Interviewer: The target is a bacterial glutaredoxin: MQTVTMYTGPFCPYCAMAKRLLHAAGVGHIDEIRVDASPEAFAEMQQLSGQRSVPQIFIGETHVGGFTDLYRLQQEGGLDGLLNP

The starting nanobody is: EVQLLESGGGEVQPGGSLRLSCAASGFTVSRFLMSWYRQAPGKQREWVSTILADGIITYAESVKGRFTISRDNAKNTLYLQMSSLRAEDTAVYYCATLVYGPNPDGELEFQLYWGQGTLVTVKP

This is the structural model for those sequences.
């Protein structure tokens, strides 16, 4: 199973929803990066995703996007194949 | 509107001391992390020190024991007390903050703000 990385912050409902969706898909561990405690983590997220908002979700080297992108990927049946290529 | 205004820069002799101030408006300095950065001529901007909202403080190795970050919540102001100054400390010093809140889509959005900078010159 590919490594899942998620950039998060405090009081973030979409972060919680993304975690629940990934756990339901069989992901046991998510590498979580808190952006609110690190300007460097924010710069990294911007560089890799082009975005200023959390969550930002990466599966392996693939940038999935935020929660709505993850949800769409799951609904279209592509999530399991990305997790287990 | 978030604004940061540094002051207190100037010219000092080696071994001297200087205190920088960063007056903040548009947010409360205790709500978000506050940082000092510096940029020497011809070099990239480098991190100096951070104070987190909860008060945890960190320093770059090059300034540990010589520089002290602090904040005054009543004056909404960040400080950098510099001592034992060396020629290598010559730079424009910037304060910065990472502000966040919900955007219209309900996501948590971050923005990094910078001050204009204040020049510190340590004579050879």
């Amino acid at each position: 199973m590919q490594t899942v990385t998620m950039y998060t912050g405090p009081f973030c409902p979409y972060c919680a929803m993304a975690k629940r969706l990934l756990h339901a898909a069989g992901v046991g561990h998510i590498d979580e990066i808190r952006v609110d405690a690190s300007p460097e983590a924010f710069a990294e997220m911007q560089q890799l995703s082009g975005q200023r908002s959390v969550p930002q979700i990466f599966i392996g080297e693939t940038h999935v996007g935020g929660f709505t992108d993850l949800y769409r990927l799951q609904q279209e049946g592509g999530l399991d194949g990305l997790l287990n290529p | 509107e978030v604004q940061l205004l540094e002051s207190g820069g100037g010219e000092v002799q080696p071994g001297g001391s200087l205190r920088l101030s960063c007056a903040a408006s548009g947010f409360t300095v205790s709500r978000f992390l506050m940082s000092w950065y510096r940029q020497a001529p011809g070099k990239q901007r480098e991190w100096v020190s951070t104070i987190l909202a909860d008060g945890i403080i960190t320093y770059a190795e090059s300034v540990k024991g010589r520089f002290t970050i602090s904040r005054d919540n009543a004056k909404n102001t960040l400080y950098l007390q510099m001592s034992s100054l060396r020629a290598e400390d010559t730079a424009v010093y910037y304060c910065a903050t990472l502000v966040y809140g919900p955007n219209p889509d309900g996501e948590l959005e971050f923005q990094l703000y910078w001050g204009q900078g204040t020049l510190v010159t340590v004579k050879p």

Designer: All structures and outcomes here are computed predictions, untested by experiment.

Interviewer: How do the binder substitutions Asp105Glu and Gln111Ser affect the bound state?

Designer: It is predicted to be stabilised, so this candidate becomes the incumbent. Both sit in CDR3. Position 105 still grazes target Tyr14, and the shorter serine keeps glutamine's hydrogen bond to target Arg52. These unchanged contacts don't explain the gain, and neither substitution can take sole credit.

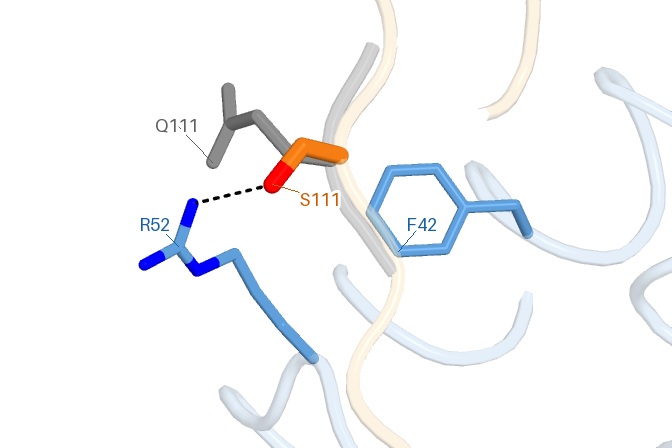
Gln111Ser, with the old side chain gray, the new one orange, and target Phe42 and Arg52 blue. Here and below, any dashes link polar atoms that lie close in one sampled model; the discussion ignores those that don't recur across predictions.

Interviewer: Is Asn103Tyr expected to enhance or reduce affinity?

Designer: It is expected to reduce it sharply, so the incumbent stays. This CDR3 asparagine brushes target Ser53, while tyrosine finds no lasting contact. So small a loss hardly explains the drop; the ring may disturb the loop's shape.

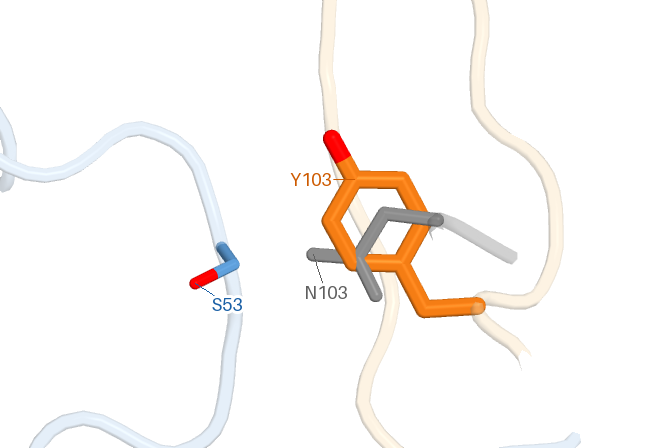
Asn103Tyr with target Ser53.

Interviewer: If the binder carried Glu105Arg and Ser111Asn, would binding get stronger?

Designer: No, it is predicted to weaken, and neither is kept. The light touch on target Tyr14 and the hydrogen bond to target Arg52 both persist. Reversing the charge at 105 may matter, but its effect can't be separated from the asparagine's.

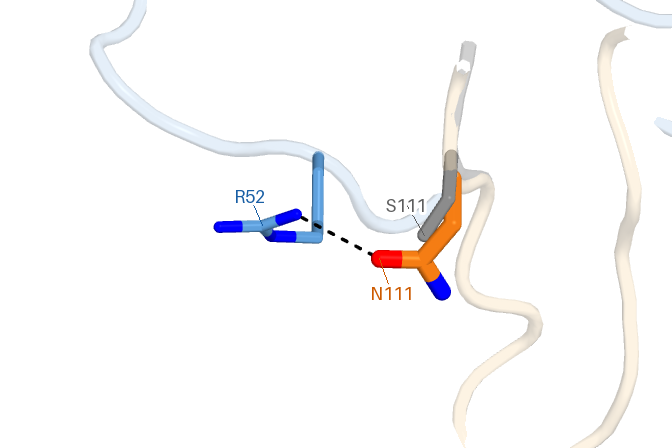
Ser111Asn with target Arg52.

Interviewer: If the incumbent acquires Glu107Ile, which way does binding move?

Designer: Upward in the prediction, making this the new incumbent. The CDR3 glutamate lies against target Tyr14 and Ser53, hydrogen-bonding to the serine. Isoleucine keeps only the tyrosine contact, while binder Glu109 now meets target Ser53. A nonpolar side chain plausibly suits the aromatic ring better than a charge does.

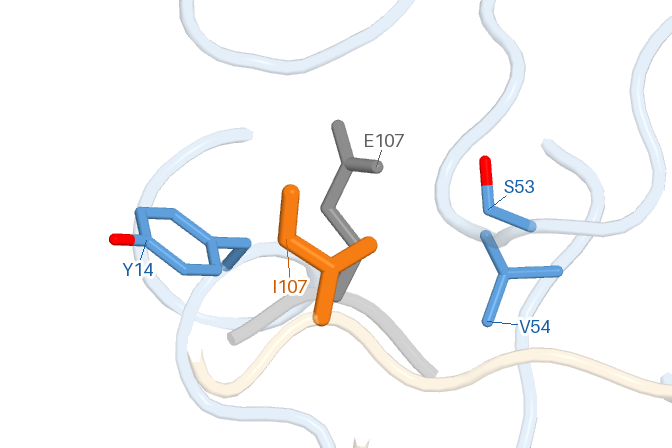
Glu107Ile with target Tyr14, Ser53 and Val54.

Interviewer: What do Glu105Ala and Gly106Arg do to the bound state?

Designer: The modelled complex is greatly destabilised, so both are dropped. The original residues only skim target Tyr14, yet the candidate has no reliable placement. Glycine may allow a CDR3 turn that arginine resists, though the pair doesn't isolate that.

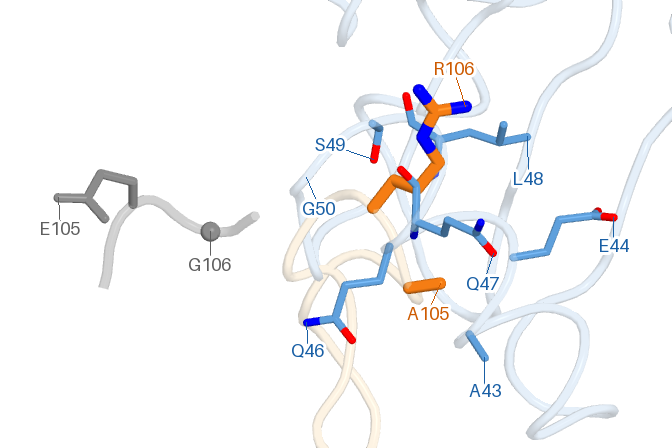
Gly106Arg and Glu105Ala overlaid on the earlier pose, with target residues Ala43, Glu44 and Gln46 to Gly50.

Interviewer: Should Leu33Trp raise or lower affinity?

Designer: Predicted affinity falls steeply, and leucine stays. From CDR1, it rests against target Ala37, Ser38 and Pro39. With tryptophan the binding arrangement becomes uncertain, perhaps because the double ring cannot fit against that stretch.

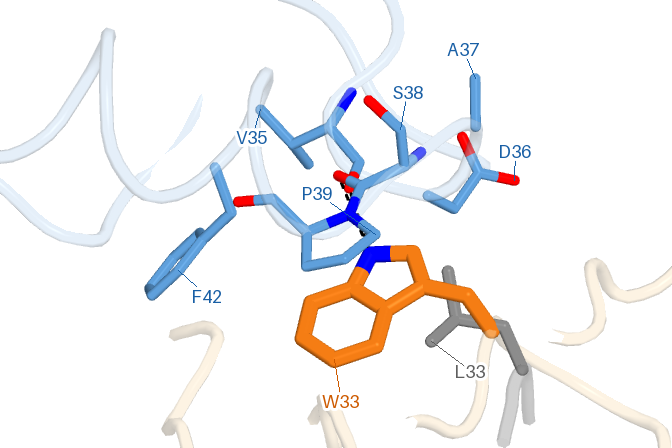
Leu33Trp with target Val35 to Pro39 and Phe42.

Interviewer: Would Leu98Ile with Leu108Trp strengthen binding?

Designer: No, computed binding is far weaker, and the incumbent stands. In CDR3, Leu98 contacts target Val35 and Phe42. Binder Leu108 nestles against target Gly9, Pro10 and Val54, sharing a backbone hydrogen bond with that valine. The candidate has no dependable pose, and either change of shape could be responsible.

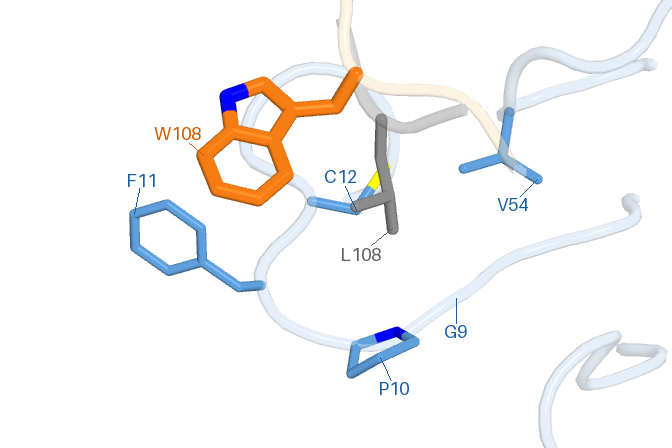
Leu108Trp with target Gly9 to Cys12 and Val54.

Interviewer: Where would Leu33His take binding?

Designer: Far downward, by prediction, so it is rejected. Histidine trades leucine's packing along target Ala37 to Pro39 for a faint touch on target Asp36. Binder Leu52 also loses target Ala37, and binder Tyr100 loses target Asp36. The polar ring seems to unsettle the whole patch.

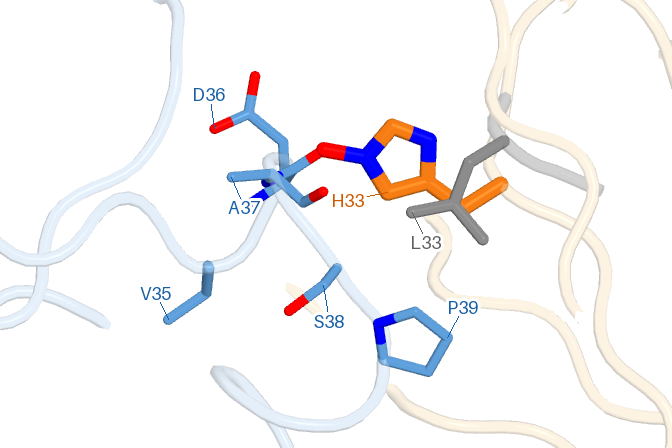
Leu33His with target Val35 to Pro39.

Interviewer: How would you characterise the impact of Phe110Ser?

Designer: The predicted bound state is strongly destabilised, and phenylalanine stays. This CDR3 residue fits against target Val35, Asp36, Phe42 and Val54, with a backbone hydrogen bond to target Arg52. With serine the binder sits differently, and position 110 contacts target Val54 and bonds to its backbone instead. The ring probably anchors the original orientation.

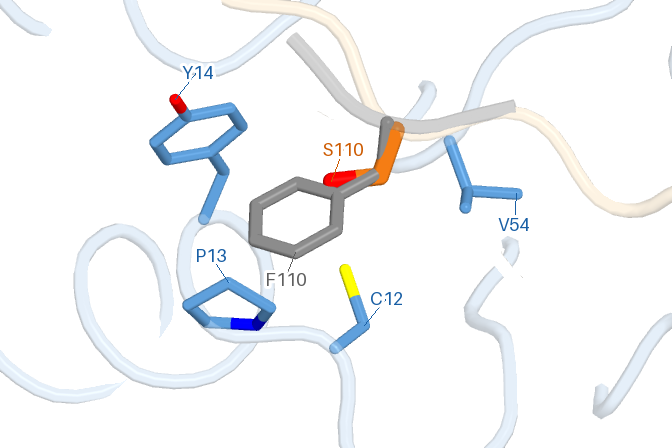
Phe110Ser with the old binder overlaid on the new pose, beside target Cys12, Pro13, Tyr14 and Val54.

Interviewer: Is Glu105Leu expected to be affinity-enhancing or affinity-reducing?

Designer: It is expected to be neither, so the incumbent keeps glutamate. Both side chains merely graze target Tyr14, which suggests that this peripheral position doesn't need a negative charge.

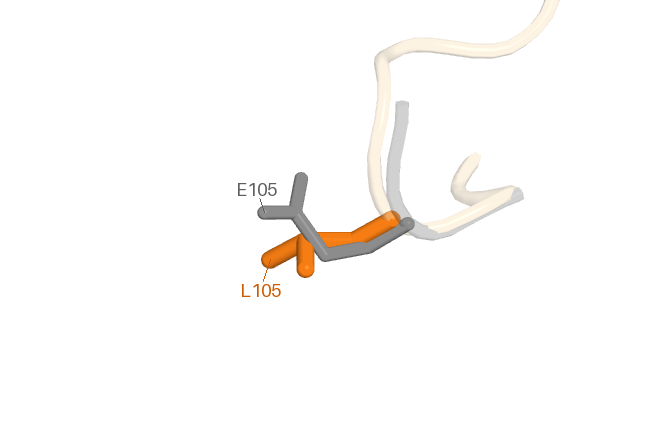
Glu105Leu, with no target residue near enough to draw.

Interviewer: If the binder carried Phe110Asp, would it bind more tightly?

Designer: No, it is predicted to bind far more weakly, and is discarded. No clear binding mode remains. Aspartate removes the ring from target Val35, Phe42 and Val54, and would put a negative charge near target Asp36, both probably costly.

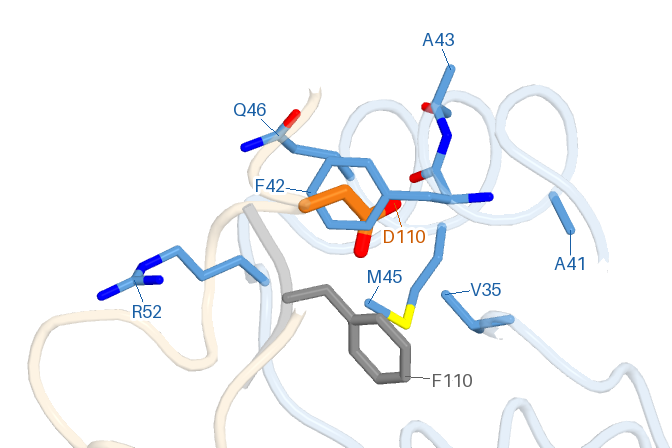
Phe110Asp overlaid on the earlier pose, with target residues including Val35, Phe42 and Arg52.

Interviewer: Suppose the incumbent acquires Leu33Ile and Leu98Gln. Which way does binding go?

Designer: Modelled binding drops a long way, so both leucines stay. The candidate can't be placed with confidence. Isoleucine changes the branching beside target Ala37 to Pro39, while glutamine brings a polar amide to target Val35 and Phe42. Either could spoil the fit.

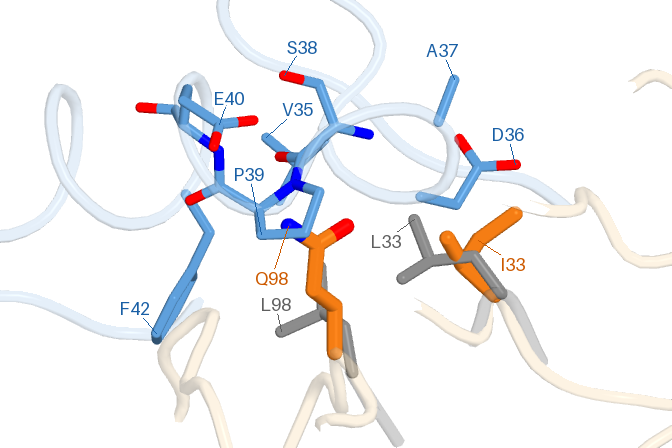
Leu98Gln and Leu33Ile overlaid on the earlier pose, with target Val35 to Glu40 and Phe42.

Interviewer: How does the bound state respond to Gly106Trp and Leu112Val?

Designer: It is predicted to be much less stable, and neither is carried forward. Its geometry becomes uncertain. In CDR3, Leu112 leans on target Phe42, which the shorter valine may not reach, and tryptophan may strain the loop where glycine skims target Tyr14.

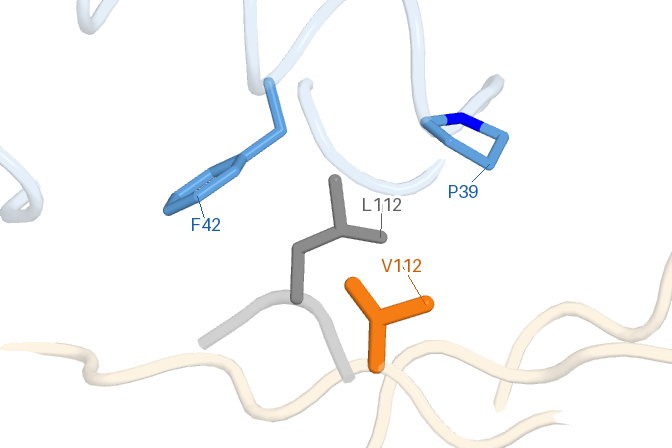
Leu112Val with target Pro39 and Phe42.

Interviewer: Does Leu108Trp alone enhance or reduce affinity?

Designer: It greatly reduces expected affinity, so the incumbent holds. Again no trustworthy pose emerges, showing that this substitution does harm even without Leu98Ile. Tryptophan is probably too bulky for leucine's place against target Gly9, Pro10 and Val54.

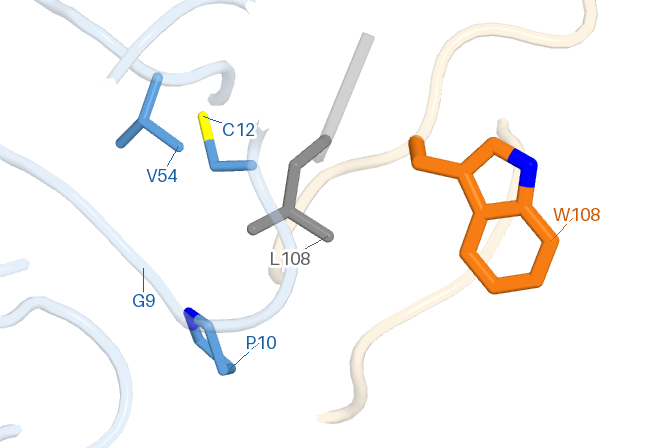
Leu108Trp overlaid on the earlier pose, with target Gly9, Pro10, Cys12 and Val54.

Interviewer: Would binding get stronger with Leu52Gly and Leu108Phe?

Designer: No, it weakens greatly in the prediction, and both are dropped. Glycine gives up this CDR2 position's contact with target Ala37. Phenylalanine keeps the backbone bond to target Val54 but moves its packing to target Pro13. Binder Tyr100 gains contacts with target Gly9 and Val54 and a hydrogen bond to the backbone of target Pro10. However, binder Leu33, Tyr37 and Leu98 lose target Ala37, Glu40 and Val35, respectively. The interface seems to shift toward the target's loops at the expense of its helical patch.

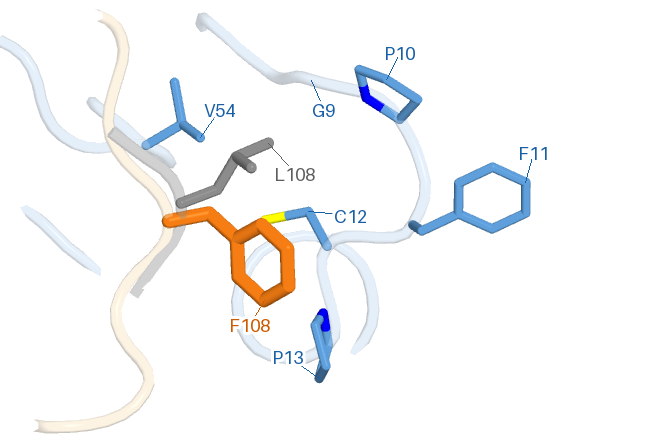
Leu108Phe with target Gly9 to Pro13 and Val54.

Interviewer: In which direction would Phe110Tyr move binding?

Designer: Steeply downward, as computed, so phenylalanine remains. One added hydroxyl leaves the binder without a well-defined pose. The space among target Val35, Asp36, Phe42 and Val54 may offer that group neither room nor a well-placed partner.

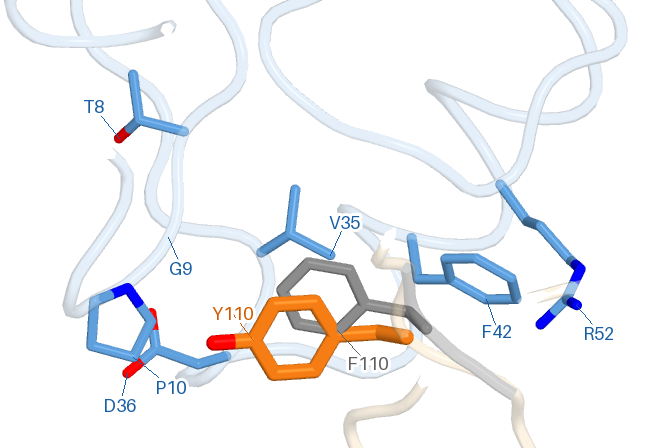
Phe110Tyr overlaid on the earlier pose, with target residues including Thr8, Val35, Asp36 and Phe42.

Interviewer: What is the impact of Leu98Ile with Phe110Asn?

Designer: The modelled bound state is severely destabilised, and the incumbent is unchanged. Both original residues press on target Val35 and Phe42, and the candidate has no convincing placement. Losing the ring is a plausible cause, given the other results at 110, but isoleucine may contribute.

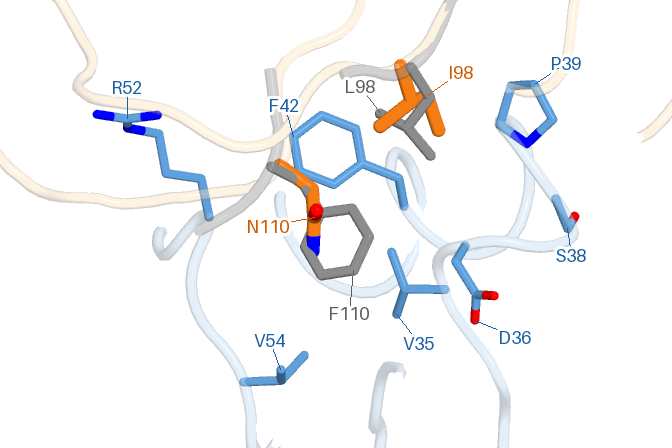
Phe110Asn and Leu98Ile overlaid on the earlier pose, with target residues including Val35, Phe42 and Val54.

Interviewer: Are Ser35Asn and Leu98His together expected to raise or lower affinity?

Designer: They are expected to lower it greatly, so neither stays. Binder Ser35, in CDR1, lightly touches target Pro39, and the new contacts can't be reliably assigned. Asparagine might crowd that spot, and histidine may be too polar for target Val35 and Phe42.

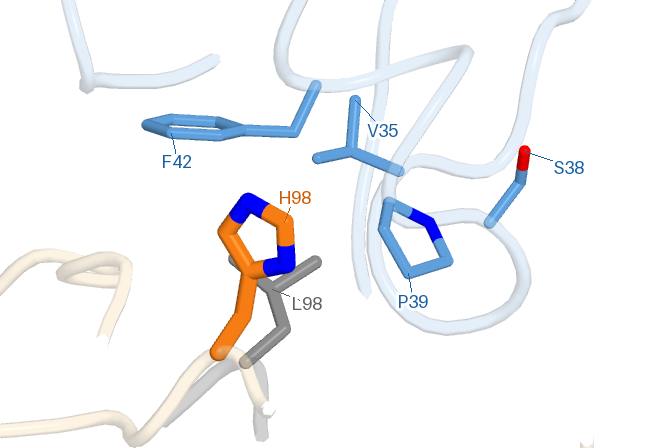
Leu98His with target Val35, Ser38, Pro39 and Phe42.

Interviewer: If the binder carried Leu33Ile and Leu98Asn, would binding strengthen?

Designer: No, predicted binding is far weaker, and the incumbent stays. The leucines' packing around target Pro39 and Phe42 gives way to an uncertain arrangement. A short amide probably suits this surface poorly, but neither substitution appears alone.

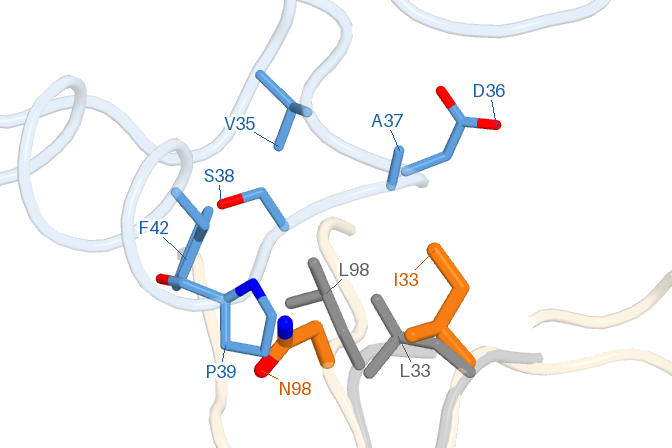
Leu33Ile and Leu98Asn overlaid on the earlier pose, with target Val35 to Pro39 and Phe42.

Interviewer: Which design is best overall?

Designer: The one carrying Asp105Glu, Glu107Ile and Gln111Ser. It is predicted to bind better than the starting nanobody, with a confidently modelled interface.

Its sequence is: EVQLLESGGGEVQPGGSLRLSCAASGFTVSRFLMSWYRQAPGKQREWVSTILADGIITYAESVKGRFTISRDNAKNTLYLQMSSLRAEDTAVYYCATLVYGPNPEGILEFSLYWGQGTLVTVKP

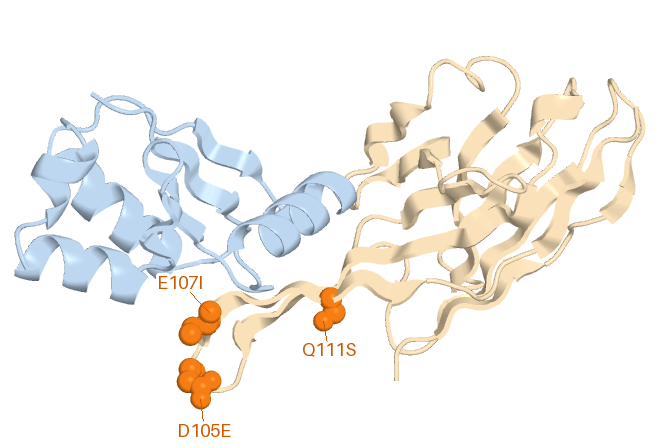
The final complex, with the target pale blue, the binder pale orange and the substituted side chains as orange spheres.

Interviewer: What does this target want from a binder?

Designer: The predictions favor closely fitting nonpolar side chains, mostly in CDR3. Binder Phe110, Leu98 and Leu112 gather around target Phe42, binder Leu108 fits against target Gly9, Pro10 and Val54, and isoleucine at 107 suits target Tyr14. Binder Leu33 and Leu52 cover target Ala37, while binder Tyr100 spans target Pro10 and Asp36.

Polar contacts complete the interface. Binder positions 108 and 110 pair with the backbone of target Val54 and Arg52. That arginine also makes a salt bridge with binder Glu109 and a hydrogen bond with binder Ser111, and the binder's framework Tyr37 bonds to target Glu40.

The predictions argue against large or polar rings at 33, aromatic bulk at 108, and replacing Phe110, even with tyrosine. They also favor keeping binder Asn103 despite its slight contact. Binder Leu98 and Gly106 look worth preserving too, though that evidence comes only from paired substitutions.